User: A phenylalanine on a loop of cytidine deaminase, ringed by side chains from a minibinder, is the landmark of this site.

The target sequence is: MAQQPRSRALEPEHVQQLLLRSREAKKSAYCPYSRFPVGAALLTGDGRIFSGCNIENACYPLGVCAERTAIQKAISEGYQEFRAIAIASDLEDDFISPCGACRQVMREVSSSGFFLDVN

The starting binder is: GPERFPYIYPGLKGIAQLGDIVAIPLYHDGKYSLAVYKEDPSDPEGRVKRSKGYFIPIDDIRDVEITKDGIIIVIAKDGIYRIKISDLDFDR

Predicted complex (target, then binder):
């Protein structure tokens, strides 16, 4: 039977790194306006992890979410394949999801052969 | 407990939306699921009350779409799932 493409499950060690690195990144958040620190950790196809935090701005559209910080760092270092992104916050009873802008960026960078795959 | 487990979004894909309704693959606390929720445009931080989100256990999600008629179609390793948005109560 033909092999299905791609990994089905995240390796336990990568899950642990994603949890740890997203929590650590949250500590660096610059969020004086919301007081809502968020951390993110992005796992690349070859096992590297890039982390990021939210970086707010008084002009709100200039702020950058933690997810986009992590994705931008990875892409600027030449990584184009991503297996998962973890998002950490201080929420107890609420679910944190990527905002609409982050969801659009996540869809953009997850498209195989789109703009990042020149061959 | 008092510790928070981060939410992991596998593949960064399979993100579908119809209006304010979002469906996205999720890994949290050892479990894969499809998260289905109504986003709150007044909360730029992306916070969603867990009691108002649905977390449907589905492993190995390969793609998610939402039809114009409000049917979430999930392509997973073990088959295809169909979920009617109208069966979900996001304002409960």
């Amino acid at each position: 039977m033909a092999q299905q493409p791609r990994s089905r499950a995240l390796e336990p060690e990568h899950v642990q790194q994603l949890l740890l690195r997203s929590r650590e990144a949250k500590k660096s958040a610059y969020c004086p306006y919301s007081r809502f620190p968020v951390g993110a950790a992005l796992l690349t196809g070859d096992g590297r992890i890039f982390s990021g935090c939210n970086i707010e701005n008084a002009c709100y559209p200039l702020g950058v979410c933690a997810e986009r910080t992590a994705i931008q760092k990875a892409i600027s270092e030449g990584y184009q394949e991503f297996r998962a992104i973890a998002i950490a916050s201080d929420l107890e009873d609420d679910f944190i999801s990527p905002c609409g802008a982050c969801r659009q960026v996540m869809r953009e960078v997850s498209s195989s052969g789109f703009f990042l795959d020149v061959n | 407990g008092p510790e928070r487990f981060p939410y992991i979004y596998p593949g960064l894909k399979g993100i579908a939306q119809l209006g304010d309704i979002v469906a996205i693959p999720l890994y949290h606390d050892g479990k894969y699921s499809l998260a289905v929720y109504k986003e709150d445009p007044s909360d730029p931080e992306g916070r969603v009350k867990r009691s108002k989100g649905y977390f449907i256990p589905i492993d190995d999600i390969r793609d998610v779409e939402i039809t114009k008629d409000g049917i979430i179609i999930v392509i997973a390793k073990d088959g295809i799932y169909r979920i009617k948005i109208s069966d979900l109560d996001f304002d409960r």

How should I read comparisons between its variants?

Expert: The structures and binding effects, however plausible, are computed rather than measured. Each design mutates the binder and is compared with the template, the best design so far.

User: Binder Phe5 only grazes target Arg23. Is predicted binding lower or higher after p.Phe5Glu?

Expert: Much higher, and this becomes the template. Glu5 rests against target Leu19, and binder Glu3 gains a salt bridge to target Lys26. An acidic side chain probably suits this helix, with its basic residues, better than a poorly buried ring.

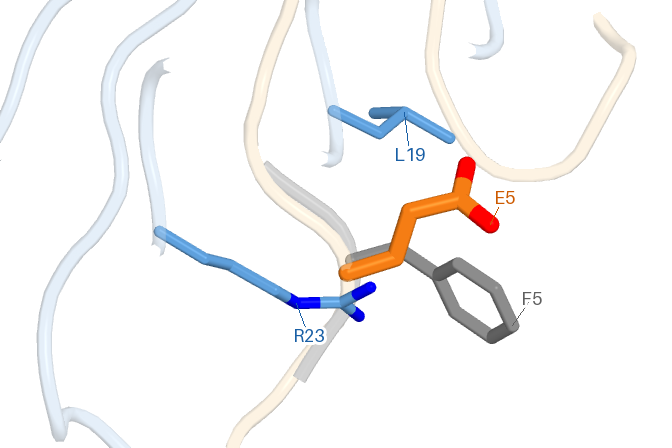
The p.Phe5Glu site, with the old side chain gray, the new one orange, and target Leu19 and Arg23 blue. Only one of the repeated predictions is pictured each time, with dashes for its possible hydrogen bonds; the description keeps to bonds found in a majority of the models.

User: Binder Ala35 hardly reaches target Phe95. How does p.Ala35Trp stack up against the template?

Expert: Far behind it in the predictions. Trp35 meets target Phe95 and Ser97, but binder Tyr9 loses contact with Phe95, suggesting that the indole crowds an occupied space.

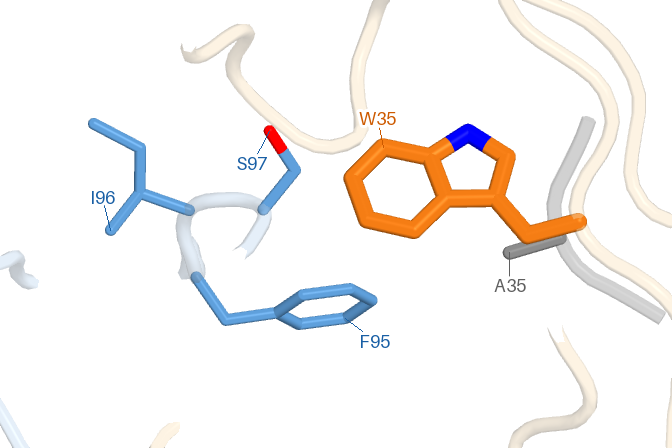
Mutation p.Ala35Trp beside target Phe95, Ile96 and Ser97.

User: Binder Gly11 shares a backbone hydrogen bond with target Arg83. How does binding shift, if at all, with p.Gly11Ser?

Expert: It isn't predicted to shift. Ser11 merely brushes Arg83, so that bond appears dispensable.

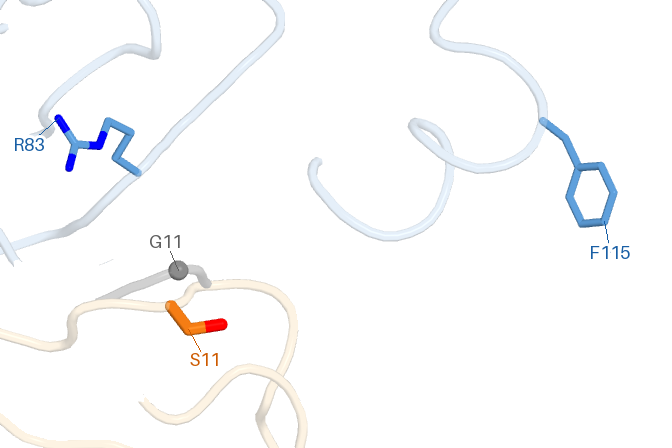
Mutation p.Gly11Ser with target Arg83 and Phe115.

User: Binder Pro10 lightly touches target Arg83 and Ala84. Is p.Pro10Gln a gain-of-affinity mutation?

Expert: No, it reduces predicted affinity. Gln10 hydrogen-bonds to the backbone of target Arg8 and contacts Leu10, while binder Gly11 loses its backbone bond. Proline's rigidity may help shape this loop.

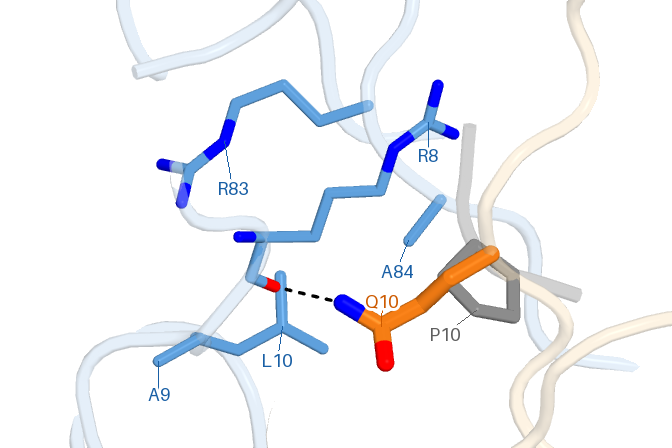
Mutation p.Pro10Gln among target Arg8, Leu10, Arg83 and Ala84.

User: Binder Gly11 bonds to target Arg83, and binder Glu45 lies against target Phe36, near Glu56. Is p.Gly11Asn/p.Glu45His a good or bad idea for binding?

Expert: A good idea: modelled affinity rises, and both mutations join the template. Asn11 gives up the backbone bond, while His45 keeps the Phe36 contact. Relief of repulsion from Glu56 is a plausible reason, though neither mutation is tested alone.

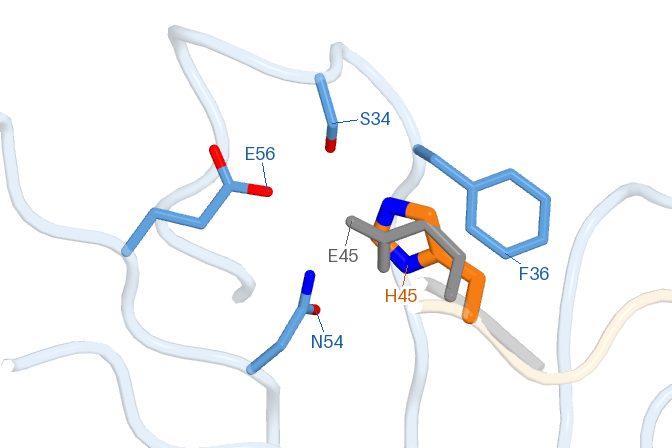
Mutation p.Glu45His near target Phe36 and Glu56.

User: Binder Arg47 leans on target Phe36 and Leu91. Is binding lower or higher after p.Arg47Trp?

Expert: Lower, by prediction. Trp47 keeps both partners and adds target Ile96, so the contacts don't explain the drop.

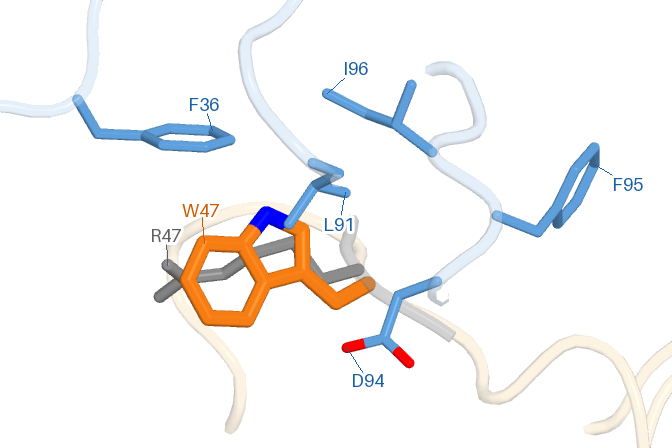
Mutation p.Arg47Trp with target Phe36, Leu91 and Ile96.

User: Binder Arg62 sits against target Arg8, another positive charge. How does p.Arg62Lys compare with the template?

Expert: Roughly level in computed binding. Lys62 touches target Ser7 instead, suggesting that this peripheral contact matters little.

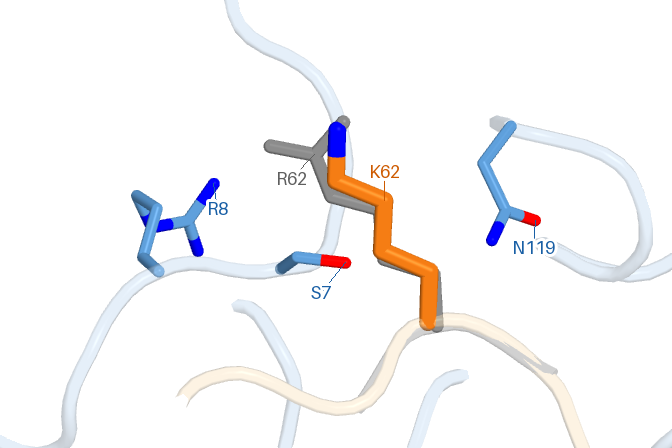
Mutation p.Arg62Lys near target Ser7 and Arg8.

User: Binder Ile8 nestles among target Val15, Leu18, Leu19 and Ala86. Can you tell me how binding shifts with p.Ile8Phe?

Expert: The prediction shifts downward. Phe8 keeps those partners, but binder Glu3 loses target Lys26 and binder Glu5 loses Leu19. The ring may nudge the neighboring segment, though that need not be the cause.

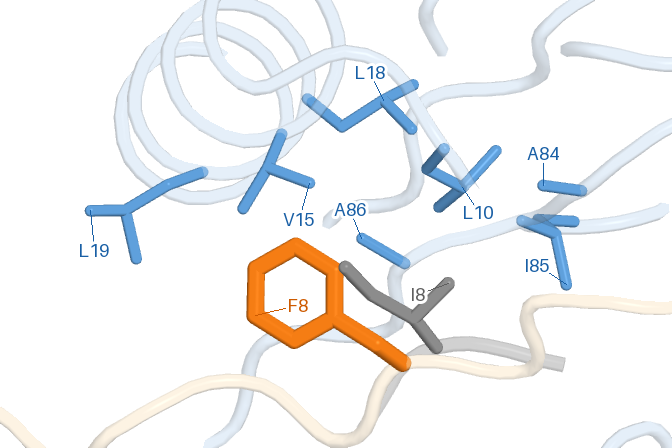
Mutation p.Ile8Phe among target Val15, Leu18, Leu19 and Ala86.

User: Binder Tyr27 contacts target Val15. Does p.Tyr27Phe gain affinity?

Expert: No, expected affinity is unchanged. Phe27 still meets Val15, so the hydroxyl seems unnecessary.

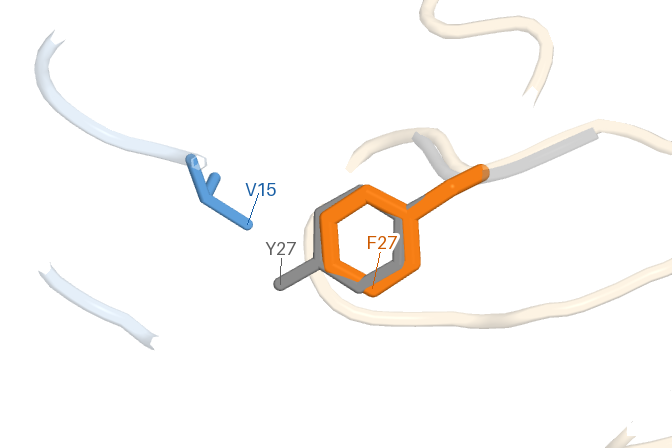
Mutation p.Tyr27Phe beside target Val15.

User: Binder Glu5 rests on target Leu19, and binder Ala16 skims target Arg107. What about p.Glu5Ala/p.Ala16Gln, good idea or bad?

Expert: Bad; predicted binding drops. Ala5 leaves Leu19 and scarcely reaches target Arg23, while Gln16 still only skims Arg107. Losing the glutamate may be costly, but this design cannot separate the two mutations.

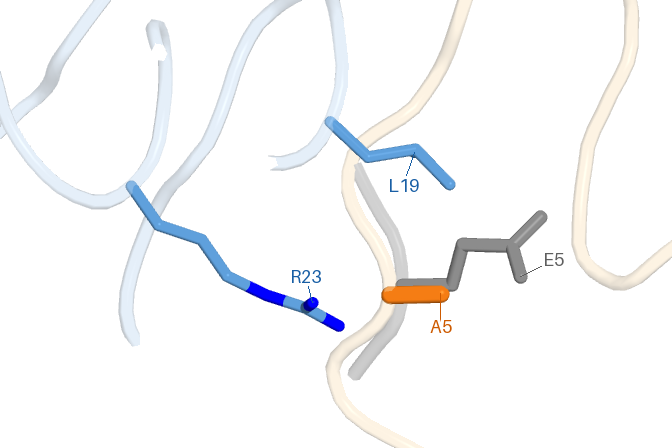
Mutation p.Glu5Ala with target Leu19 and Arg23.

User: Binder Tyr7 pairs its backbone with target Ile87 and touches Phe95. Does p.Tyr7Phe leave binding lower or higher?

Expert: Neither; the prediction is essentially the same. Phe7 retains both interactions and adds target Ile96. The ring and backbone probably do the work here.

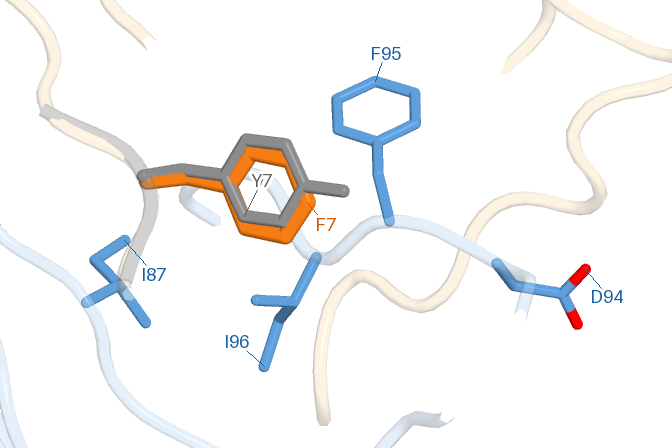
Mutation p.Tyr7Phe beside target Ile87, Phe95 and Ile96.

User: Back to binder Ile8, against target Val15, Leu18, Leu19 and Ala86. How does the p.Ile8Tyr design stack up?

Expert: Roughly level with the template, as modelled. Tyr8 trades target Leu19 for Ala84. The neighboring segment loses the same contacts as with phenylalanine, so neither those losses nor ring size explains why the two differ.

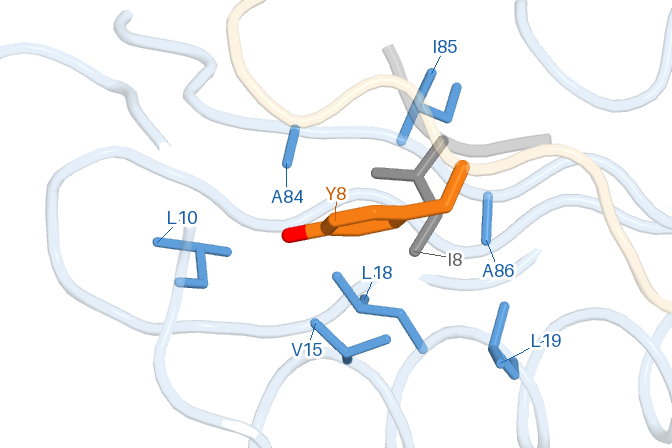
Mutation p.Ile8Tyr among target Val15, Leu18, Ala84 and Ala86.

User: Binder Leu12 touches target Ile85, and binder Glu39 forms a salt bridge with target Arg103. Which way, if any, does binding move with p.Leu12Val/p.Glu39Thr?

Expert: Downward, in the predictions. Val12 contacts target Phe82 through Ile85 and bonds to the Arg83 backbone, but the short, neutral Thr39 hardly reaches Arg103. The lost salt bridge may be responsible, although either mutation could contribute.

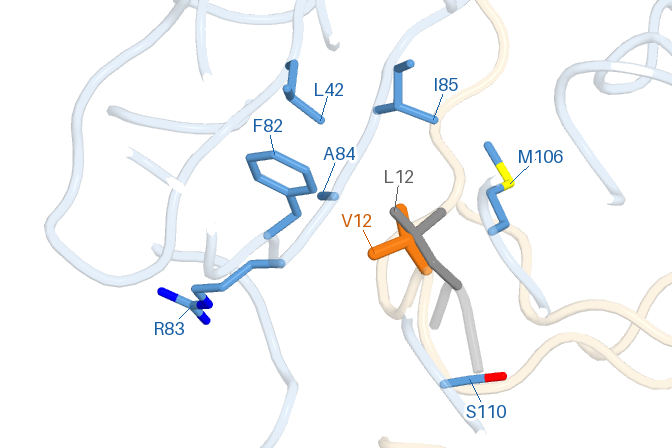
Mutation p.Leu12Val with target Phe82, Arg83, Ala84 and Ile85.

User: Binder Ile61 makes glancing contact with target Arg8. Is p.Ile61Val a gain-of-affinity mutation?

Expert: No, computed affinity is unchanged. Val61 only brushes target Ser7, and is probably too remote to matter.

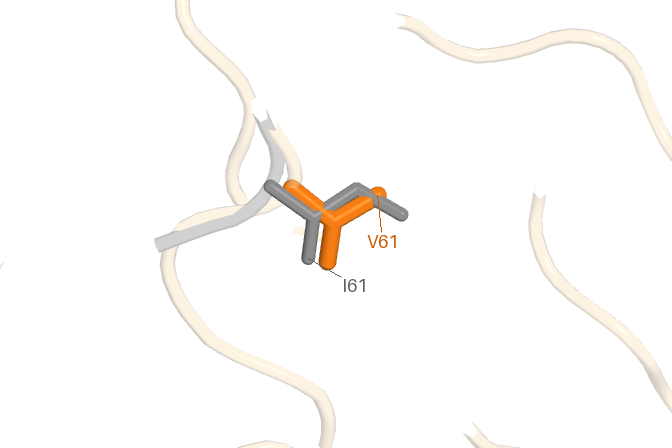
Mutation p.Ile61Val, with no target residue near enough to draw.

User: Binder Ile8 has nonpolar neighbors in target Val15, Leu18, Leu19 and Ala86. Is p.Ile8Asn a good or bad idea?

Expert: Bad; predicted binding falls steeply. Of those partners, Asn8 keeps only Ala86. A small polar amide likely leaves the hydrophobic face of the target helix poorly covered.

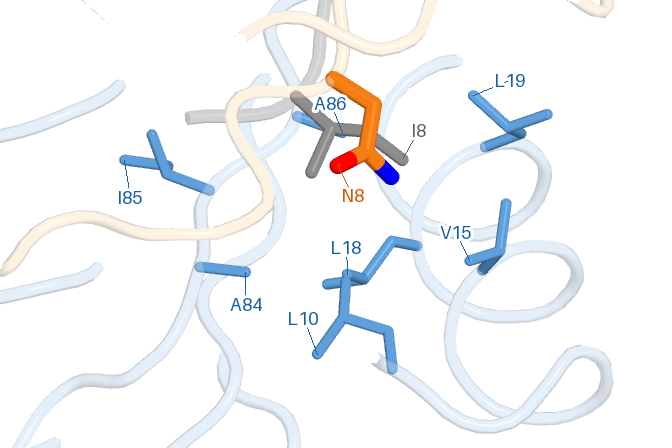
Mutation p.Ile8Asn among target Val15, Leu18, Leu19 and Ala86.

User: Binder Ile15 lies against target Arg103 and Met106. Is binding lower or higher after p.Ile15Glu?

Expert: It is predicted to be lower. Glu15 exchanges both contacts for a salt bridge to target Arg107, which apparently cannot repay the lost nonpolar packing.

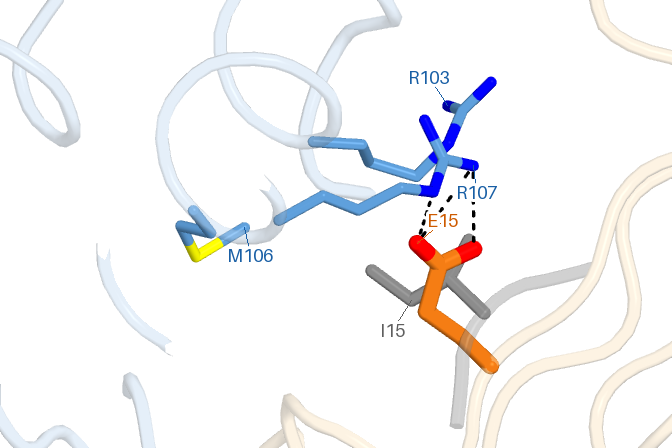
Mutation p.Ile15Glu beside target Arg103, Met106 and Arg107.

User: Binder Tyr32 hydrogen-bonds to the backbone of target Leu10. Where does p.Tyr32His stand against the template?

Expert: About level in expected binding. His32 makes no lasting target contact, so the bond seems to add little, perhaps because water can replace it.

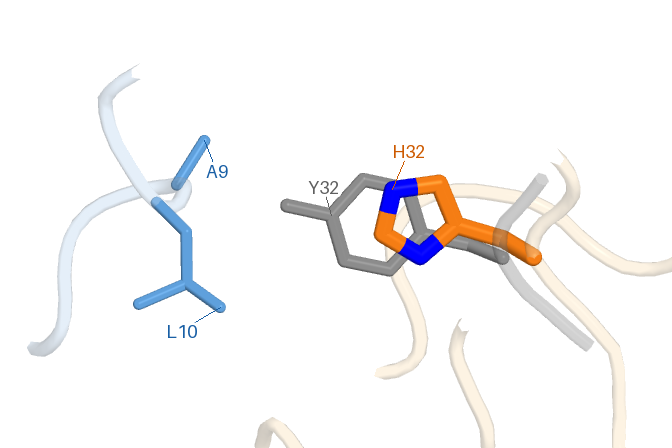
Mutation p.Tyr32His near target Ala9 and Leu10.

User: Binder Leu12 rests on target Ile85. How does binding shift, if at all, with p.Leu12Glu?

Expert: Modelled binding shifts downward. Glu12 meets target Phe82 and Met106 instead, and placing a charge among these oily side chains probably carries a desolvation cost.

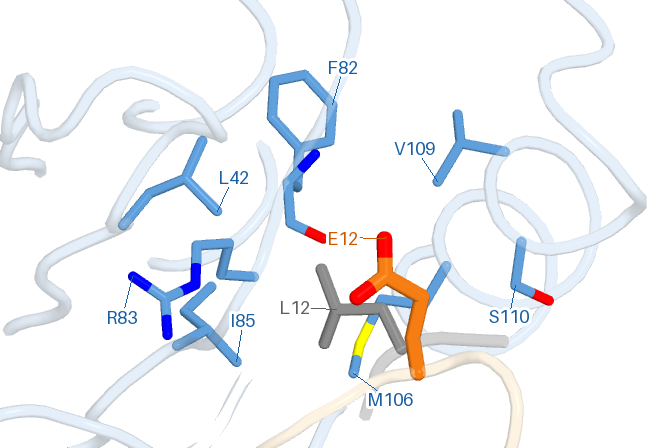
Mutation p.Leu12Glu with target Phe82, Ile85 and Met106.

User: Binder Arg4 touches target Glu92 and hydrogen-bonds to its backbone. Does p.Arg4Pro gain affinity?

Expert: Yes, predicted affinity improves, and this becomes the template. Pro4 fits against target Asp90, Leu91 and Glu92. Its rigid ring may settle the segment onto that loop, outweighing the loss of binder contacts with target Leu19, Lys26 and Met106.

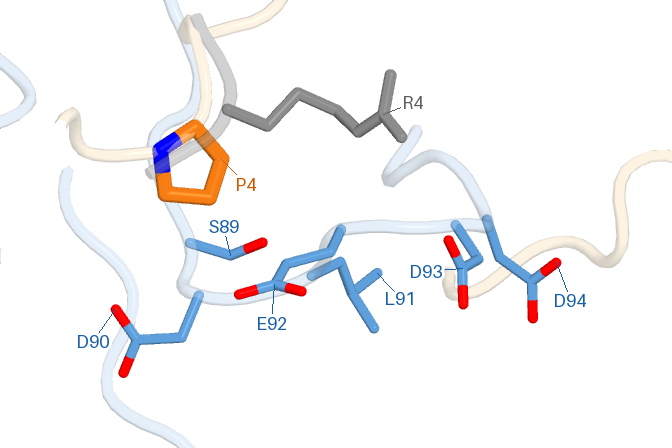
Mutation p.Arg4Pro against target Asp90, Leu91 and Glu92.

User: Which design is best overall?

Expert: The one carrying p.Arg4Pro/p.Phe5Glu/p.Gly11Asn/p.Glu45His. It is predicted to bind far better than the start, and its interface is modelled with confidence.

Its sequence is: GPEPEPYIYPNLKGIAQLGDIVAIPLYHDGKYSLAVYKEDPSDPHGRVKRSKGYFIPIDDIRDVEITKDGIIIVIAKDGIYRIKISDLDFDR

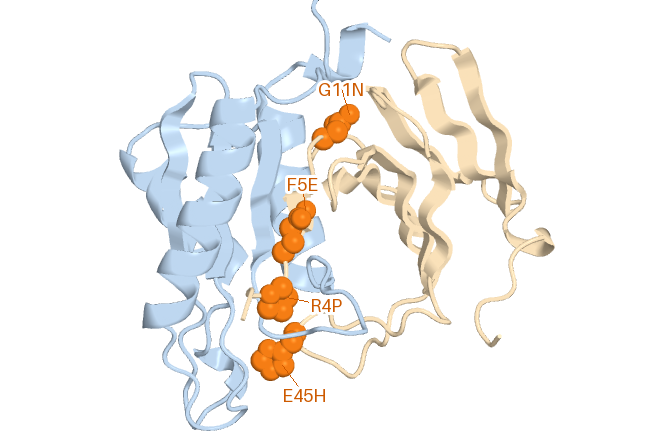
The whole final complex, with the target pale blue, the binder pale orange, and side chains that differ from the start as orange spheres.

User: What does this target want from a binder?

Expert: The predictions favor backbone pairing surrounded by nonpolar packing. Binder Tyr7 and Tyr9 pair with target Ile87 and Ile85, while binder Gly46 and Val48 pair with target Ser97 and Phe95. Binder Tyr7, Tyr37, Val48 and Phe55 gather around that phenylalanine.

They also favor hydrophobic side chains at binder positions 8, 12 and 15: isoleucine or tyrosine at 8, leucine at 12 and isoleucine at 15. Proline suits position 4 and glutamate position 5. Binder Glu39 opposite target Arg103, and binder His45 on target Phe36, look worth keeping, though that evidence comes from paired mutations. Binder positions 11, 27, 32, 61 and 62 tolerate the modest changes tried.

The changes to avoid in the binder, by these predictions, are above all tryptophan at 35 and asparagine at 8. Glutamate at 12 or 15, glutamine at 10, tryptophan at 47 and phenylalanine at 8 are also disfavored, even where they make new contacts.